# Redesigning a minibinder for glycerol-3-phosphate cytidylyltransferase

The target is a bacterial glycerol-3-phosphate cytidylyltransferase: MKNQTKKVLTVGVFDFFHLGHLNVLESAKGQGDYLIVAVHDDKLNIKGIKFLYTLEERMRIVNSLRFVDEVISYERVDILVENVDFDIFVHGPDQNHQYFKKAFEWCAKNNKQIIELKRTEGISSSKLRDILNNKDI

The starting binder: SKYSKEDLDLLRALAALLKFVQSRIKGLTKLLDKLEAEGADKDIPNSVAYRINASSEFANFIEDQINALIKEMEAKAAQ

This is the structural model for those sequences.
Amino acid sequence: MKNQTKKVLTVGVFDFFHLGHLNVLESAKGQGDYLIVAVHDDKLNIKGIKFLYTLEERMRIVNSLRFVDEVISYERVDILVENVDFDIFVHGPDQNHQYFKKAFEWCAKNNKQIIELKRTEGISSSKLRDILNNKDI
Amino acid sequence: SKYSKEDLDLLRALAALLKFVQSRIKGLTKLLDKLEAEGADKDIPNSVAYRINASSEFANFIEDQINALIKEMEAKAAQ
Repeated sequence: MKNQTKKVLTVGVFDFFHLGHLNVLESAKGQGDYLIVAVHDDKLNIKGIKFLYTLEERMRIVNSLRFVDEVISYERVDILVENVDFDIFVHGPDQNHQYFKKAFEWCAKNNKQIIELKRTEGISSSKLRDILNNKDI
Repeated sequence: SKYSKEDLDLLRALAALLKFVQSRIKGLTKLLDKLEAEGADKDIPNSVAYRINASSEFANFIEDQINALIKEMEAKAAQ
């Protein structure tokens, strides 16, 4: 059964949803047949650090995408990977803190494929400065 | 200027937004380092790390929009 359908798990906050999020999720879907997206449920209230959208709003937005097959929430990624049926874990390069490292170790031990998506090229600071500084010419 | 006012205004807005987000990431990163050095409950630095991730993804998106806008502006100026 598993060999006939490849299930992809990817995770994120998906606050202030933008084309970058869309591109990441589409790339994750392209790795398999069934895309499970887990949206972070941060239950801690840290002063001065607030998300734009509620968990429900973020999940609603992600669930509206045609290529997303399942949306769930999670608190800790290292616990999540042990409790979801998937074959491929897709992550971004900045998703590397201690609970992600534990999740990667679990994936390796349990024969789950791990795919890291490439970061888009950064901005050319010199080009930006030239355009804005030379506007009067 | 060889660039339209509308394009320059948008580019300035995106650049300002990027600077704001990068400053926020820097502040959150200092907070994370402090919390880890103090031995804070692991749930607290984990929450800060997720907020850094979200802000970094937004910064990357803004960079992509700046690069795309510059390409469009240069193409228009070359016509």

Every structure and binding outcome here is computed, and none is measured.

## Ser56Phe and Glu57Tyr

With phenylalanine in place of the binder's Ser56 and tyrosine in place of Glu57, predicted binding falls relative to the parent, the best design so far. Ser56 grazes target Asp94, and Glu57 hydrogen-bonds to target His21. The variant has no reliable pose, perhaps because the rings crowd the interface.

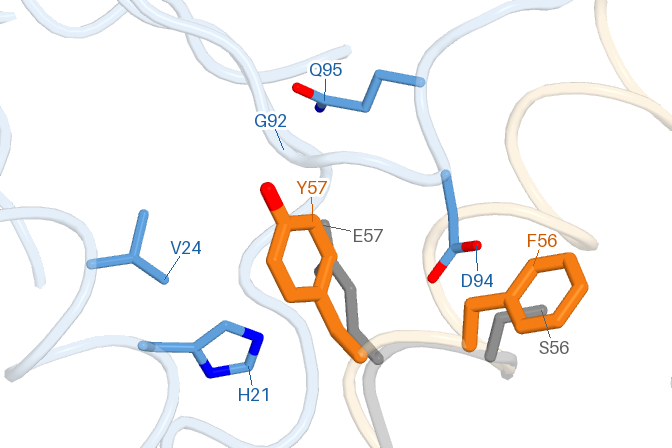
Ser56Phe and Glu57Tyr near target His21 and Asp94, with old side chains gray, new ones orange and target residues blue. In every panel, a dashed line is a polar contact in that particular model; the text follows the consensus of the predictions, so the two can differ.

## Leu11Ile

In a word, the prediction for isoleucine in place of Leu11 is neutral. Leucine rests against target Leu128, Ile131 and Leu132, while isoleucine reaches only Leu132. New contacts elsewhere may compensate.

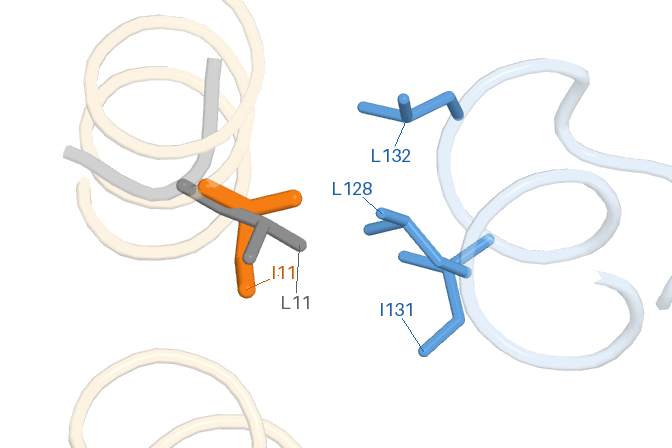
Leu11Ile beside target Leu128, Ile131 and Leu132.

## Val48Leu and Glu57Leu

With leucine in place of both Val48 and Glu57, the predicted verdict is no change. Leu48 meets target Ile46 more fully. Leu57 trades the hydrogen bond for packing against target His18, His21 and Val24, suggesting that charge is dispensable here.

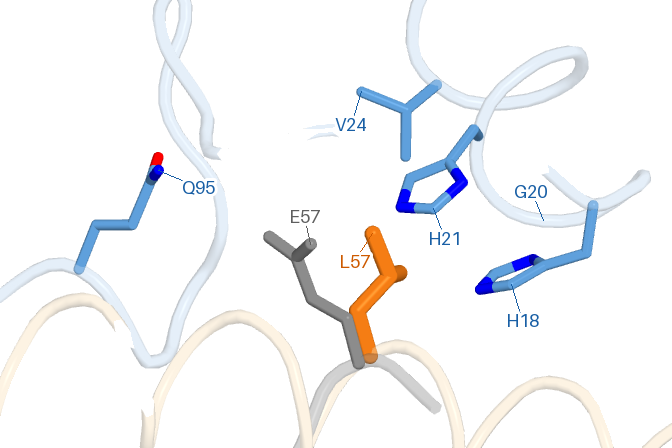
Glu57Leu near target His18, His21 and Val24.

## Leu18Phe

Predicted binding with phenylalanine in place of Leu18 is on par with the parent's. The larger side chain settles against target Ile123, which leucine only brushes, to no evident benefit.

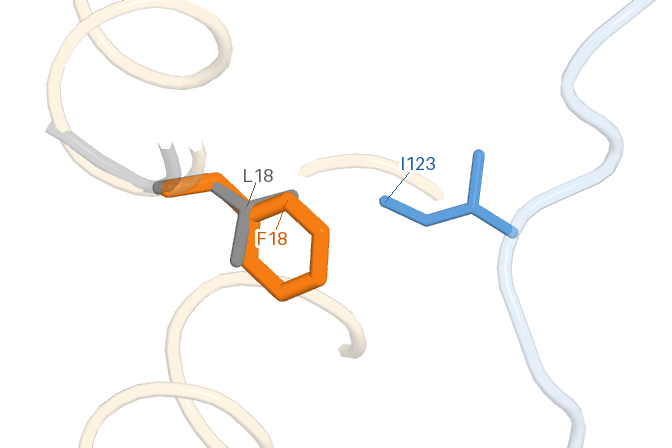
Leu18Phe beside target Ile123.

## Arg12Gln and Asn53Ser

Glutamine in place of Arg12 and serine in place of Asn53 do essentially nothing to modelled binding. Gln12 keeps the contact with target Leu132. Ser53 turns a loose contact into a hydrogen bond with target Asp94's backbone, but binder Glu57 loses its bond to target His21.

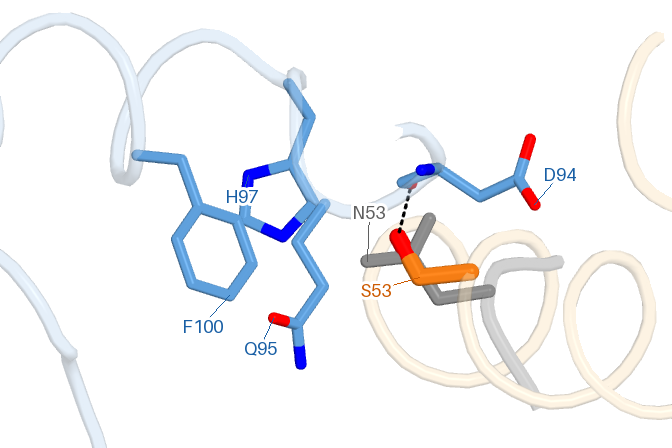
Asn53Ser near target Asp94, Gln95 and His97.

## Phe58Val

For valine in place of Phe58, the one-word prediction is worse. The ring lies against target Phe16 and His18, and without it no dependable pose emerges. Valine is probably too short to reach these aromatic partners.

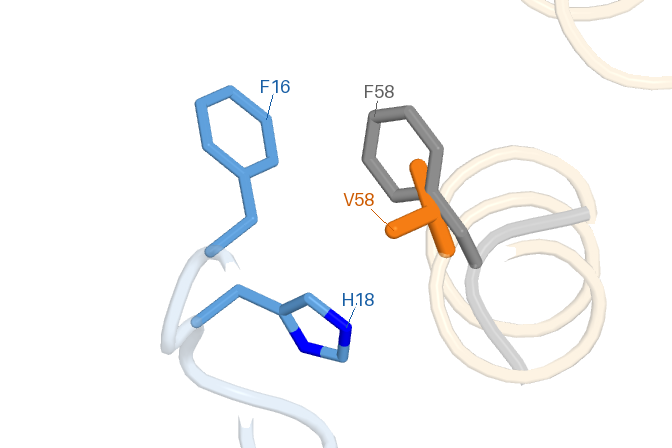
Phe58Val beside target Phe16 and His18.

## Lys42Asp and Asn53Asp

Put aspartate in place of both Lys42 and Asn53, and the computed verdict is improvement. Lys42 sits near the similarly positive target Lys102. Aspartate removes that likely repulsion, and the position gains a backbone hydrogen bond with target Tyr99. Asp53 hydrogen-bonds to target His97, which asparagine only skims. Either substitution could be responsible, and both carry forward into the new parent.

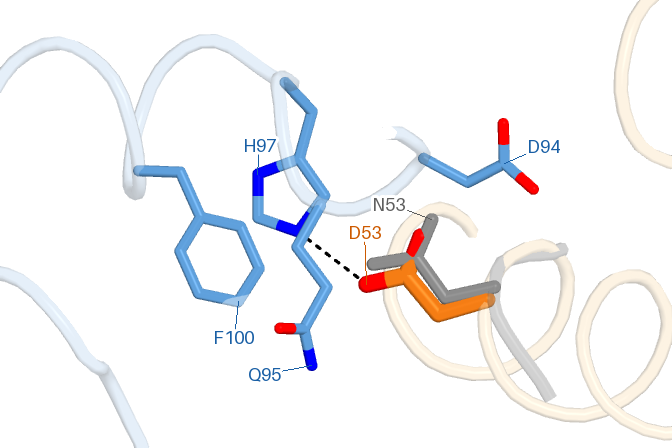
Asn53Asp near target Asp94, His97 and Phe100.

## Ser23Lys and Ala54Ser

With lysine in place of Ser23 and serine in place of Ala54, expected binding is level with the parent's. Position 23 makes no lasting target contact either way, and serine, still small, keeps alanine's contact with target Val13.

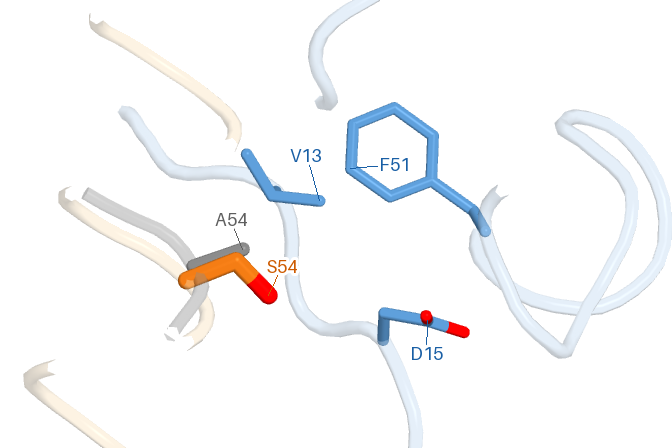
Ala54Ser near target Val13, Asp15 and Phe51.

## Thr29Asp and Glu63Lys

Aspartate in place of Thr29 and lysine in place of Glu63 reduce predicted binding. Neither residue at 29 steadily engages the target, and position 63 stays against target Ile123. The charge reversal is the likelier cause, though this trial cannot separate them.

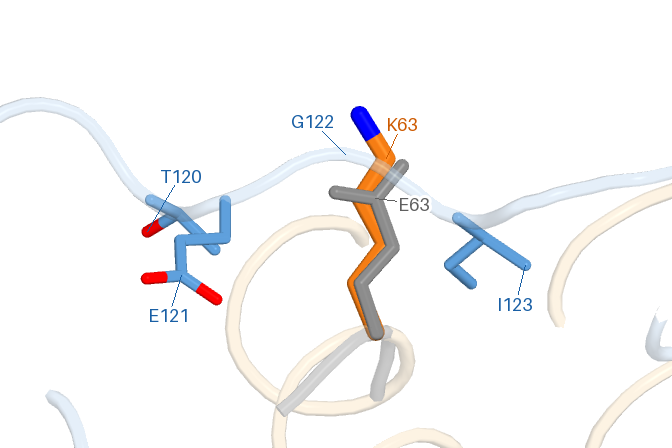
Glu63Lys near target Thr120 and Ile123.

## Glu63Lys alone

Summed up in a word, lysine in place of Glu63 is predicted to be worse. It keeps the contact with target Ile123 and adds Thr120, so lost packing is an unlikely explanation. Charge may matter more: in the starting design, Glu63 forms a salt bridge with target Arg119.

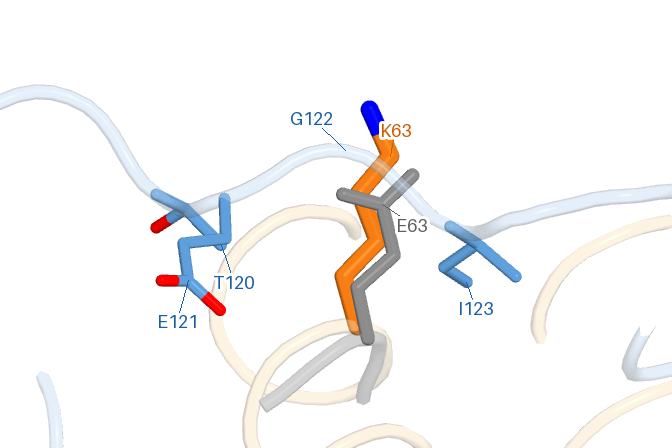
Glu63Lys alongside target Thr120 through Ile123.

## Leu28Val

With valine in place of Leu28, the modelled verdict is impairment. Both side chains touch target Ile49, so the contacts do not explain it. Valine's lower preference for helices may contribute.

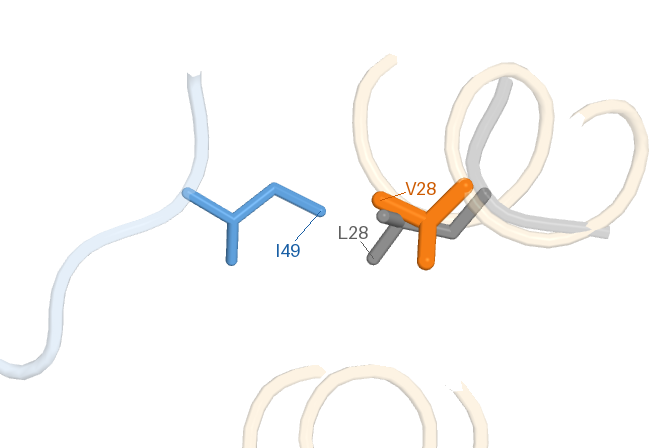
Leu28Val beside target Ile49.

## Asn46Asp and Ile66Val

Predicted binding with aspartate in place of Asn46 and valine in place of Ile66 is worse than the parent's. Position 46 still touches target Tyr99 but loses Arg76 and a hydrogen bond to the Glu75 backbone, perhaps because aspartate lacks asparagine's donor group. Val66 retains the contact with target Ile123, yet may share the blame.

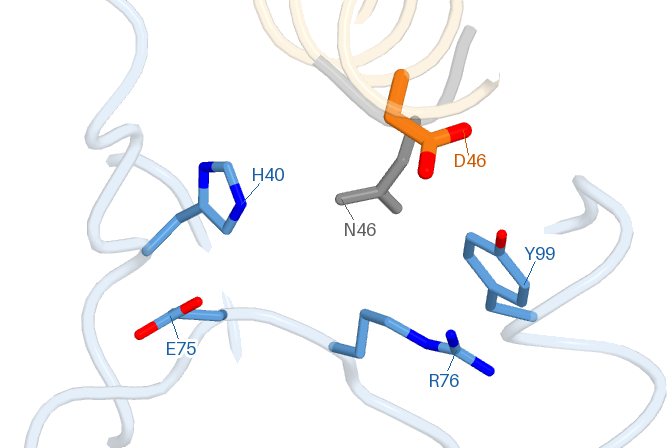
Asn46Asp near target Glu75, Arg76 and Tyr99.

## Glu63His

Histidine in place of Glu63 lowers computed binding. It gives up the contact with target Ile123 and only skims Arg119, Thr120 and Gly122. Taken with lysine, this suggests that the position prefers a negative charge.

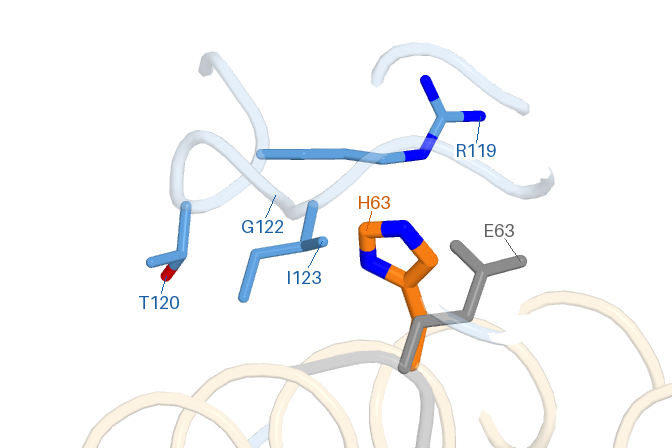
Glu63His near target Arg119, Thr120 and Ile123.

## Asp53Thr

The prediction for threonine in place of Asp53 is, in a word, neutral. The hydrogen bond to target His97 gives way to one with the Asp94 backbone, plus contact with Gln95. That particular bond to His97 therefore seems replaceable.

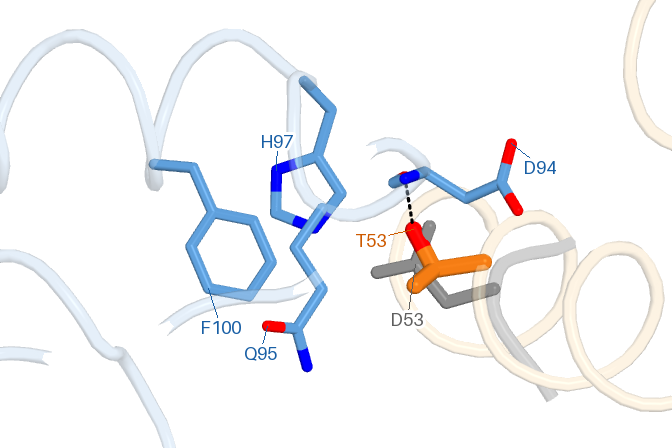
Asp53Thr near target Asp94, Gln95 and His97.

## Pro45Lys

Introduce lysine in place of Pro45, and the predicted verdict is a large improvement, making this the new parent. Local contacts do not explain it: proline has no steady partner, and lysine lies near the positive target Arg76.

Elsewhere, binder Leu32 gains contact with target His97 and Tyr99, and binder Asp33 hydrogen-bonds to target Gln98. Binder Leu28 leaves target Ile49, and binder Asn46 releases target Glu75 and Tyr99. Proline restricts the backbone, so removing it from the second helix may let the binder settle differently.

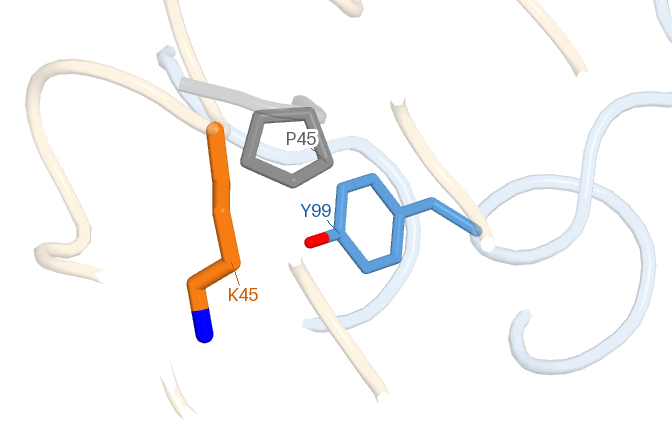
Pro45Lys near target Tyr99.

## Asp33His and Ile66Val

With histidine in place of Asp33 and valine in place of Ile66, expected binding is far worse than the parent's. His33 loses the hydrogen bond to target Gln98, while Val66 meets target Ile123 and Leu128, where isoleucine only grazes Leu128. The pose shifts, and binder Leu32 leaves target His97 and Tyr99. Disruption of that patch is a plausible cause, but neither substitution is tested alone.

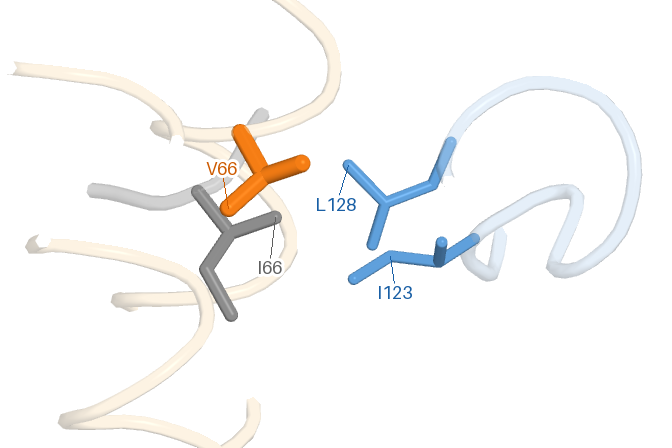
Ile66Val beside target Ile123 and Leu128.

## The best design: Lys42Asp, Pro45Lys and Asn53Asp

With these substitutions, the binder has a confident modelled interface and is predicted to bind far better than at the start.

Its sequence: SKYSKEDLDLLRALAALLKFVQSRIKGLTKLLDKLEAEGADDDIKNSVAYRIDASSEFANFIEDQINALIKEMEAKAAQ

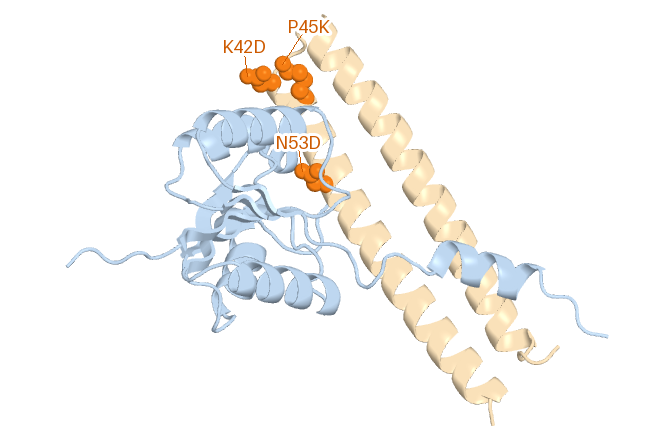
The final complex, with the target pale blue, the binder pale orange and the substituted side chains as orange spheres.

## What this target wants

The predictions favor a binder that engages the target's His97 to Lys102 region. Hydrophobic Leu32, hydrogen-bonding Asp33 and Glu36, which forms a salt bridge with target Lys102, cover it from the binder's first helix. Lysine rather than proline at binder position 45 brings the largest gain, and aspartates at 42 and 53 help as a pair, although 53 accepts other small polar residues.

Elsewhere, binder Leu11 and Ile70 cover the hydrophobic target Leu128 and Ile131, and binder Tyr50 lies against target Val13 and His40. The models favor keeping binder Phe58 and Leu28, although neither is a steady contact in the final pose, and acidic Glu63 opposite target Arg119.

On the binder, the predictions argue against valine at 28 or 58 and lysine or histidine at 63. Less certainly, since they come only in pairs, they also disfavor aromatics at 56 and 57, histidine at 33, aspartate at 46 and valine at 66.